Mutations in a minibinder against a SnoaL-like domain-containing protein

The target is a SnoaL-like domain-containing protein from the Terrabacteria group.

Target sequence: MNATEVLTKYQSINSENITAQEELIVSLFDAIDSSDFELLVKYFDQDIIYQRPGYQDLIGIDKLLHFYQYDRVISSGKHHIEKIVVAEKYGSCWGQFIGVHKNGSQLNEMFADVYSFENGKIKTRRSYFFRPAI

Starting binder sequence: SKEMSEDEMNSMIKAVIQKAQEVAEEGSEESEKEADKLLPVVPQGLVMVASGEATPTEVIRYLLPHVQ

Modelled complex:
């Protein structure tokens, strides 16, 4: 199949509204942006694997919460979501993050995530920024 | 136009995600590992556009073999 045939195939067969996965991703970023990190237990599986450039893999919900509460270098900010694309098991989200580093400097970074979902929660998350260690 | 190419790139990214779903629907551990190998190509393409190393059309060309 050429590119046009592929694009037509997936546009025509994708009529499902994967509202739960989209709402999960939106709620995740709302919680992060509001610094409501205790809510993350609702969105992530107990055995979450979170990969973020500049950090070792964060395995398990307790290490994920510790990262957001203590290790994250972001003081404040907002994820401006450009696009969410989801299916039953996998998804992606990308956009622009605008915020402030704990050292006071401005952050303006594109981000992209890929996810796997299990039992209505995020089982794996891999995040990308232009710069590692954000 | 640039807007049309960006819409086509977004639809191709959706095609990659749907392809990963189709592969994983076999239900074996092997098929899930194979599906998981598709996921990194999405952020790789997005980073190339954001860095100016590729156009949306070039990213479509990069993604296409993964959904064929």

Every structure and every effect on binding described here comes from computational prediction, not from measurement.

The binder's Leu39, in helix 2, rests against the target's Tyr90 and Val114. What does L39K do? The modelled interaction gets weaker, so the starting design remains the current lead. The variant cannot be placed reliably on the target, which leaves its contacts unknown. A charged lysine is probably a poor partner for an aromatic ring and a valine.

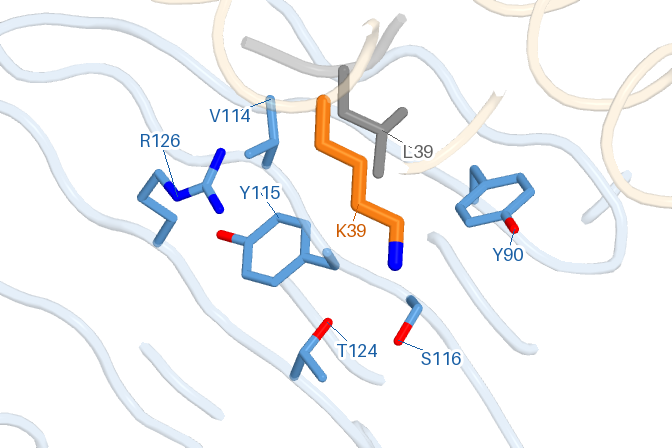
L39K is overlaid on the earlier pose, with the old side chain in gray, the new one in orange, and target residues including Tyr90 and Val114 in blue. The close-ups each come from a single predicted structure, whose polar contacts are dashed; some don't hold up in repeat predictions, and the text doesn't count them.

Farther along helix 2, Ala50 lies against the target's Met110. How does A50Q fare? It is expected to help, and it joins the current lead. Gln50 only grazes the target's Met110 and Phe130, but contacts appear in helix 1: Ser11 and Lys14 meet the target's Gln11 and Tyr10, and Gln21 gains a hydrogen bond to the target backbone at Glu88. The benefit may come from a subtle reseating of the whole binder.

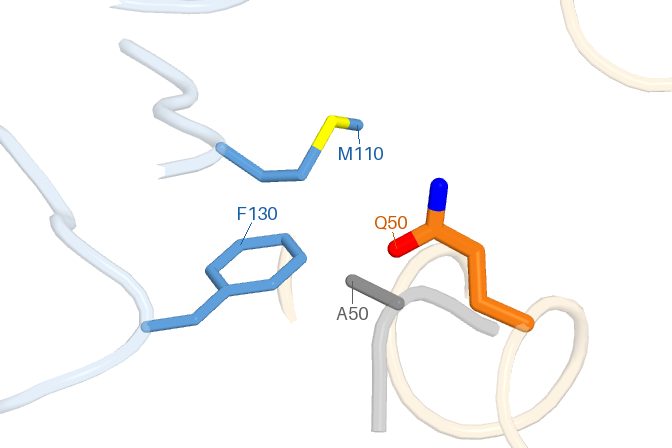
A50Q is shown with the target's Met110 and Phe130.

Glu22, in binder helix 1, forms a salt bridge with the target's Lys9 and a hydrogen bond with its Tyr10. What follows from E22M? Predicted binding weakens, and glutamate stays. Met22 leans on Tyr10 but keeps neither polar bond. Elsewhere, the binder's Met12 gains packing while its Met9 and Asn10 lose interactions with the target's Trp94. The added nonpolar contact apparently does not repay these losses.

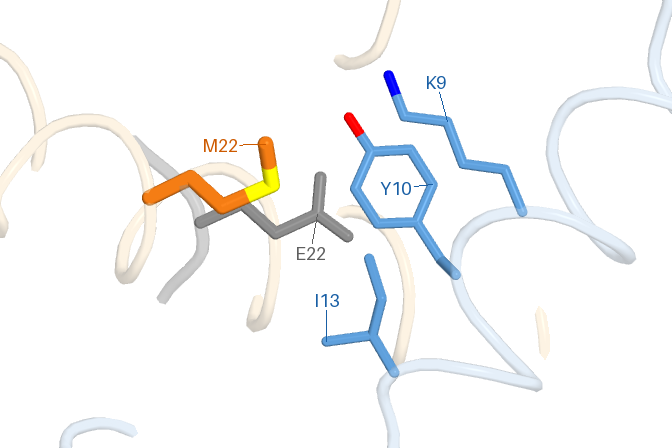
E22M appears beside the target's Lys9, Tyr10 and Ile13.

The binder's Leu39 contacts the target's Tyr90 and Val114, while Arg61, in helix 3, just brushes the target's Ala3. What happens with L39Y and R61L together? The modelled interaction gets far weaker, and both are dropped. No dependable pose emerges. Tyrosine may be too bulky for the space that leucine fills, although the effects of the two mutations cannot be separated.

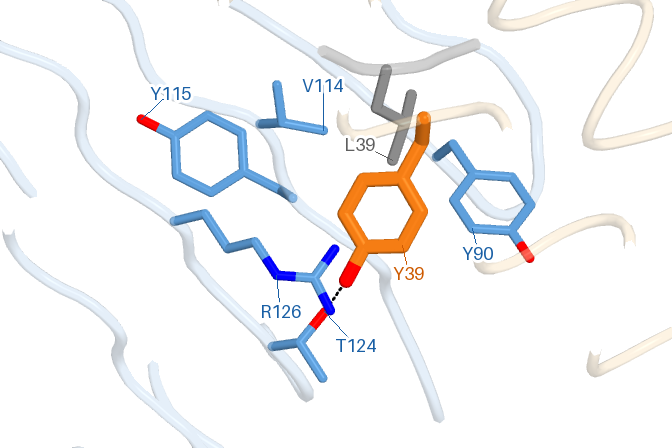
L39Y is drawn with target residues including Tyr90, Val114 and Arg126.

In helix 1, Asn10 touches the target's Lys83 and hydrogen-bonds to its Trp94. What is the effect of N10D? Predicted binding is about the same, and the current lead keeps asparagine. Asp10 still touches Lys83, but the hydrogen bond goes, as does the packing of the binder's Ile13 on Trp94. A negative charge near the lysine might compensate, though no salt bridge is seen.

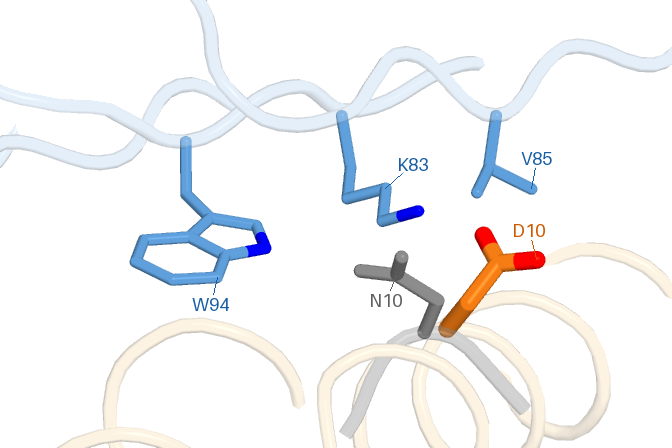
N10D is shown among the target's Lys83, Val85 and Trp94.

How does the binder respond to L39T, which replaces the helix 2 leucine lying on the target's Tyr90 and Val114? This mutation is expected to hurt badly, so leucine is retained. The binder's placement becomes uncertain. Threonine is shorter, more polar and less suited to a helix, and the variants at this position together suggest a need for a nonpolar side chain of about leucine's size.

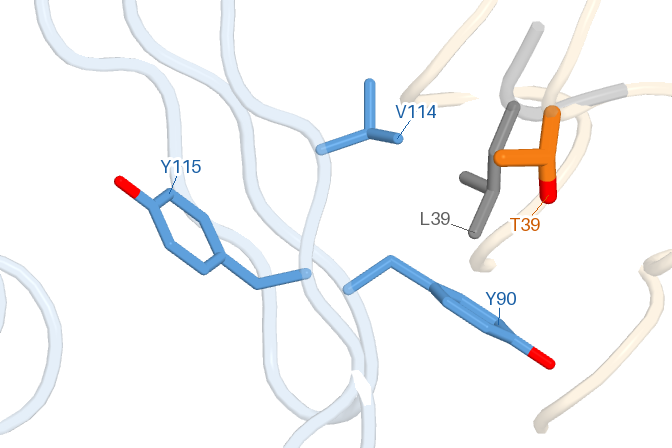
L39T is overlaid on the earlier pose near the target's Tyr90, Val114 and Tyr115.

Ile17, in helix 1, nestles against the target's Val85, Tyr90, Gly91 and Ser92, and Asp36, in helix 2, hydrogen-bonds to that same tyrosine. What comes of pairing I17H with D36I? The result is a much weaker modelled interaction, and neither is kept. There is no trustworthy pose to inspect. Histidine brings a polar ring to a largely nonpolar patch, and isoleucine cannot make the aspartate's hydrogen bond, so either or both could be responsible.

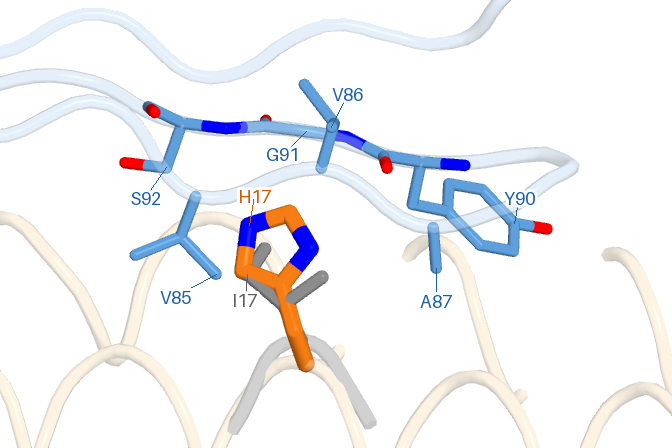
I17H is set on the earlier pose with target residues including Val85, Tyr90, Gly91 and Ser92.

Ala24, in helix 1, also touches the target's Tyr90. Does A24E help or hurt? It is expected to hurt, and alanine stays. Glu24 keeps the tyrosine contact and adds a salt bridge to the target's Lys89. Earlier in the helix, Met12 gains packing, but Met9 and Asn10 lose interactions with the target's Trp94, and Ser11 loses its hydrogen bond to the target's Gln11. The salt bridge may come at the cost of fit elsewhere.

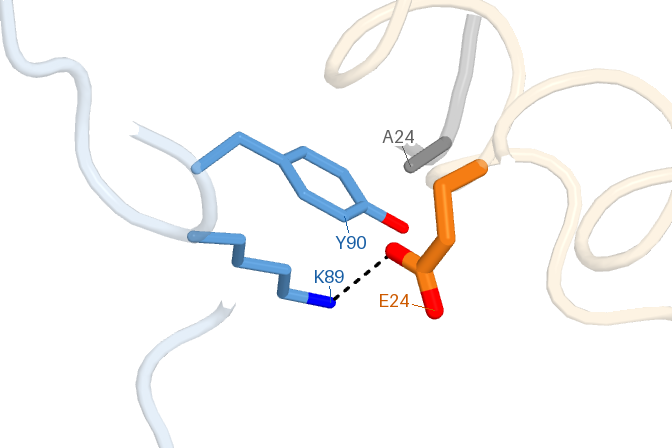
A24E appears with the target's Lys89 and Tyr90.

Gln21, in helix 1, lies along the target loop of Ala87, Glu88 and Lys89, hydrogen-bonding to the backbone of Glu88 and Lys89. What does Q21F do? The modelled interaction weakens sharply, and the current lead stands. The variant has no reliable pose, but a phenyl ring cannot supply those hydrogen bonds, which is a likely cause.

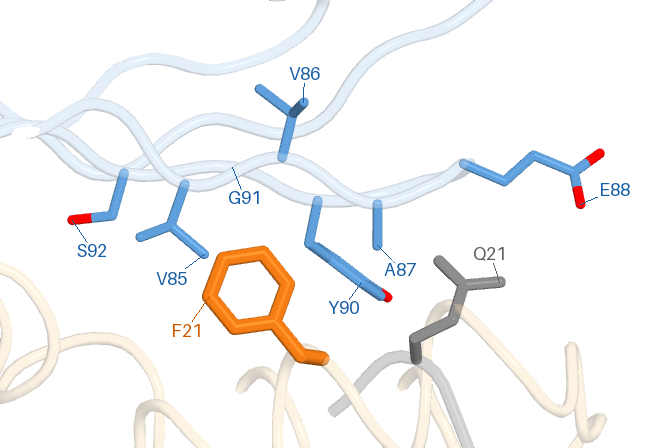
Q21F is overlaid on the earlier pose near target residues including Ala87, Glu88 and Tyr90.

Val47, in helix 2, meets the target's Phe130. How does V47M turn out? The modelled interaction gets stronger, so the current lead now carries A50Q and V47M. Met47 still lies on Phe130, and the binder's Gln50 settles against the target's Met110, although Ser11 and Lys14 in helix 1 give up contacts. The longer, flexible methionine plausibly fits the aromatic ring better, and it also suits a helix better than valine does.

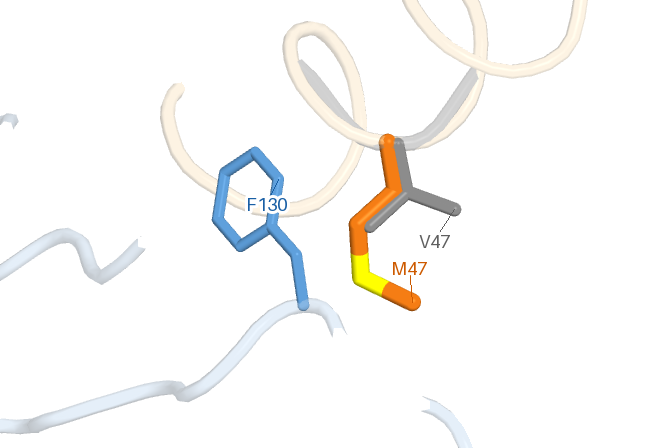
V47M is shown by the target's Phe130, with the old binder laid onto the new pose.

The binder's Gln21 still bonds to the target backbone at Glu88 and Lys89. What is the outcome of Q21P? A large loss of binding is predicted, and the mutation is discarded. No credible placement is found. Proline cannot make glutamine's hydrogen bonds and may also distort helix 1.

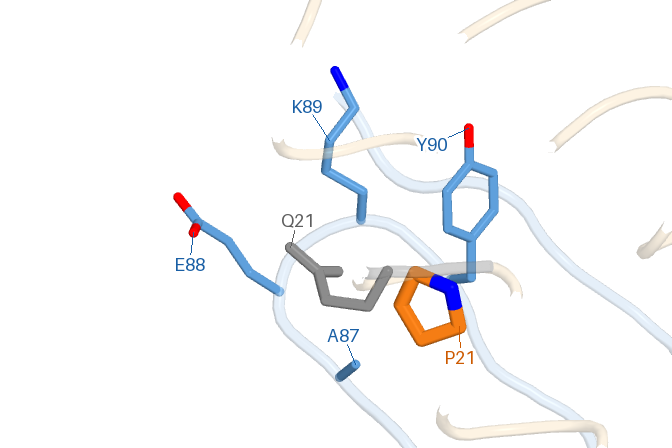
Q21P is set on the earlier pose beside the target's Ala87, Glu88, Lys89 and Tyr90.

Next door in helix 1, Ala20 sits against the target's Tyr90. What happens with A20R? The modelled interaction becomes much weaker, so alanine is kept. The pose is too uncertain to give contacts, but a long, charged arginine probably cannot fit where a methyl group meets the ring.

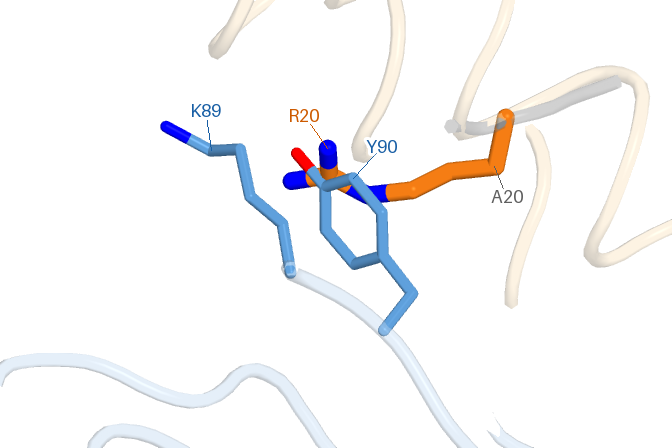
A20R is overlaid on the earlier pose with the target's Lys89 and Tyr90.

What about Q21H, which puts a polar ring in place of the binder glutamine bonded to the target backbone at Glu88 and Lys89? It is expected to hurt greatly and is left out. The binder shifts, and His21 touches only the target's Ala87, with no backbone hydrogen bonds. Polarity alone seems insufficient without glutamine's reach and shape.

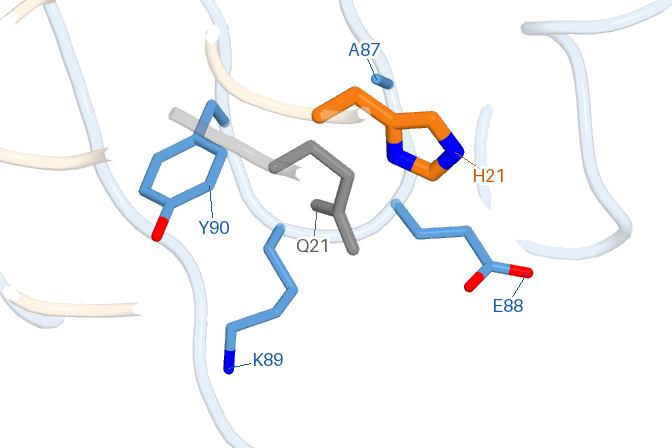
Q21H is drawn with the target's Ala87, Glu88, Lys89 and Tyr90.

The binder's Gln21 holds that target loop, while Ala35, in helix 2, rests on the target's Tyr90. How do Q21G and A35G fare together? Predicted binding is far weaker, and the current lead is unchanged. Each glycine makes only glancing contact with Tyr90. Lost hydrogen bonds, lost packing and floppier helices could all contribute, and this step does not tell them apart.

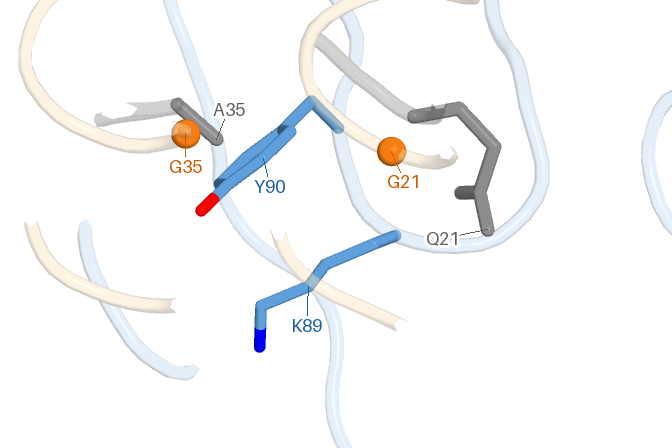
Q21G and A35G appear near the target's Lys89 and Tyr90, with the old binder laid onto the new pose.

Ile17, in helix 1, contacts the target's Val85, Tyr90, Gly91 and Ser92, and Leu46, in helix 2, lies on the target's Trp94. What results from combining I17L and L46I? The modelled interaction gets far stronger, and both enter the current lead. Leu17 keeps all those partners except Ser92, while Ile46 reaches the target's Ala112 as well as Trp94. The binder's Gln18, Gln21 and Pro43 gain contacts with the target's Ile13, Tyr90 and Val114, respectively, as its Ala24 and Ala35 leave Tyr90. Each mutation only moves a branch point, so better shape matching is the likely reason, but neither can be credited alone.

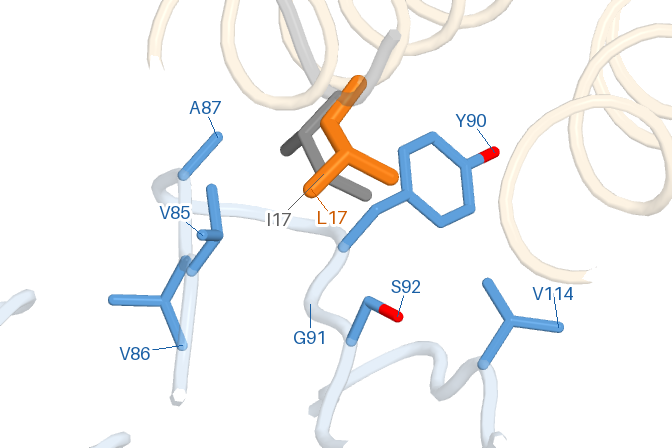
I17L is shown with target residues including Val85, Tyr90 and Gly91, with the old binder laid onto the new pose.

The binder's Gln21 now touches the target's Glu88, Lys89 and Tyr90 and retains its backbone hydrogen bonds. What does Q21E change? The modelled interaction holds roughly steady, and glutamine stays. Glu21 keeps those contacts and bonds and also touches the target's Ala87. Glutamate has nearly glutamine's shape, which suggests that this position needs a hydrogen-bond acceptor at just this reach.

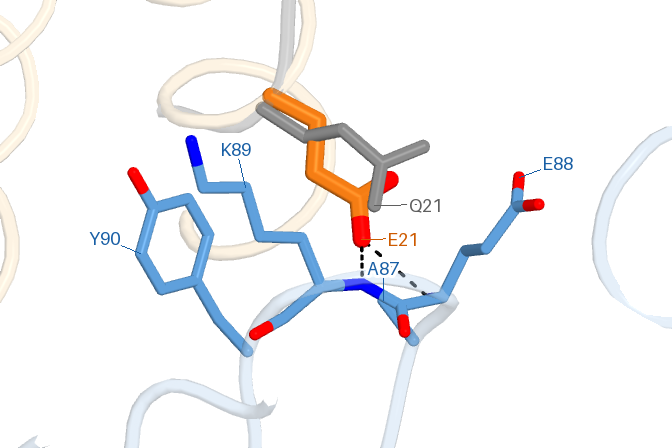
Q21E appears among the target's Ala87, Glu88, Lys89 and Tyr90.

Early in helix 1, Glu8 lies against the target's Leu7. What is the effect of E8L? It makes no appreciable difference to predicted binding and is not adopted. Leu8 only skims Leu7, so the more hydrophobic side chain probably buries little extra surface.

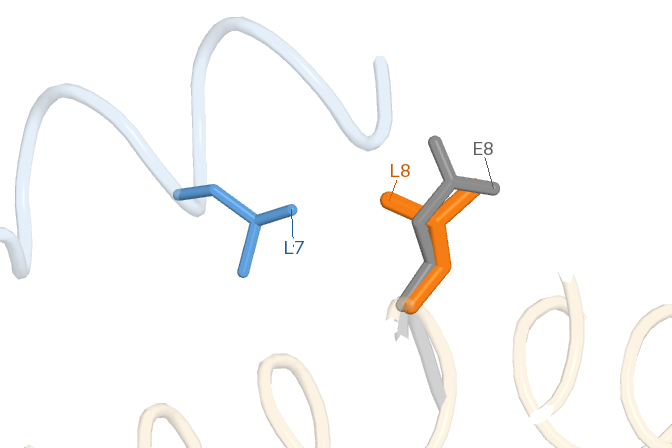
E8L is shown beside the target's Leu7.

Pro40, in helix 2, is only just in contact with the target's Arg126 and Tyr128. How does P40K fare? It is expected neither to help nor to hurt, so proline remains. Lys40 lies against Arg126, which also gains a salt bridge with the binder's Asp36. These added contacts do not explain the flat result, though repulsion between lysine and arginine may offset them.

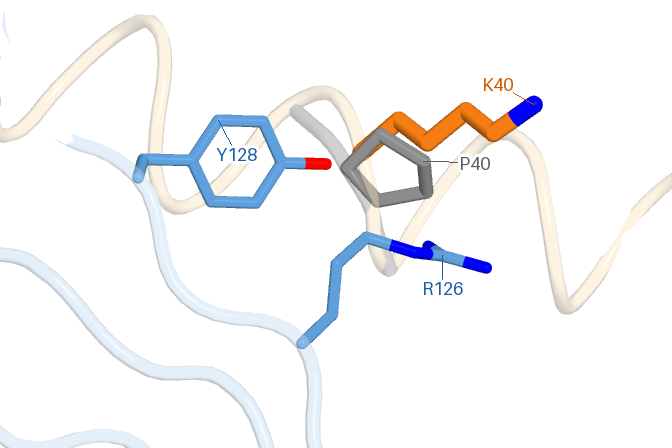
P40K is drawn with the target's Arg126 and Tyr128.

The best design overall carries I17L, L46I, V47M and A50Q. It is predicted to bind far more strongly than the start, and its interface is modelled with confidence.

Final binder sequence: SKEMSEDEMNSMIKAVLQKAQEVAEEGSEESEKEADKLLPVVPQGIMMVQSGEATPTEVIRYLLPHVQ

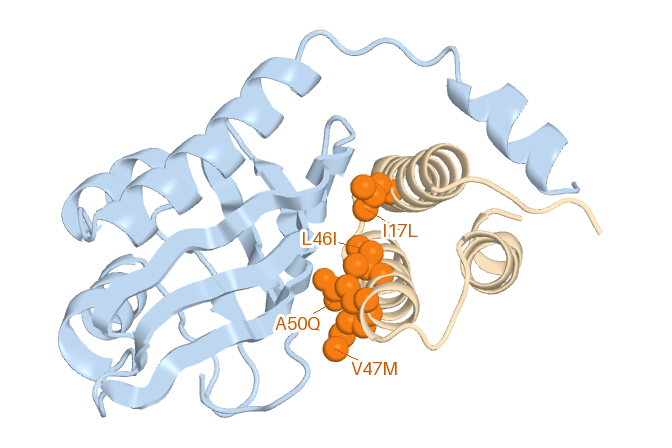
The whole final complex is shown with the target in pale blue, the binder in pale orange, and the side chains that differ from the start as orange spheres.

The predictions favor a binder that fits closely around the target's Tyr90 and the neighboring strands. On the binder, that means leucine at position 39, a small alanine at 20, and the aliphatic pairing of Leu17 and Ile46, which together cover the target's Val85, Tyr90, Trp94, Ala112 and Val114. Binder position 21 does best with glutamine or glutamate, either of which reaches the target backbone at Glu88 and Lys89. At 22, glutamate, which hydrogen-bonds to the target's Tyr10, is preferred to methionine.

Longer, flexible side chains are favored late in helix 2. In the final model, Met47 spreads over the target's Tyr128, Phe129 and Phe130, while Gln50 lies against the target's Met110 and hydrogen-bonds to its backbone at Gly95 and Phe111. Binder positions 8, 10 and 40 tolerate the mutations tried without gaining from them. The predictions argue against lysine, threonine and possibly tyrosine at 39, long charged side chains at 20 and 24, and aromatic rings, proline and probably glycine at 21.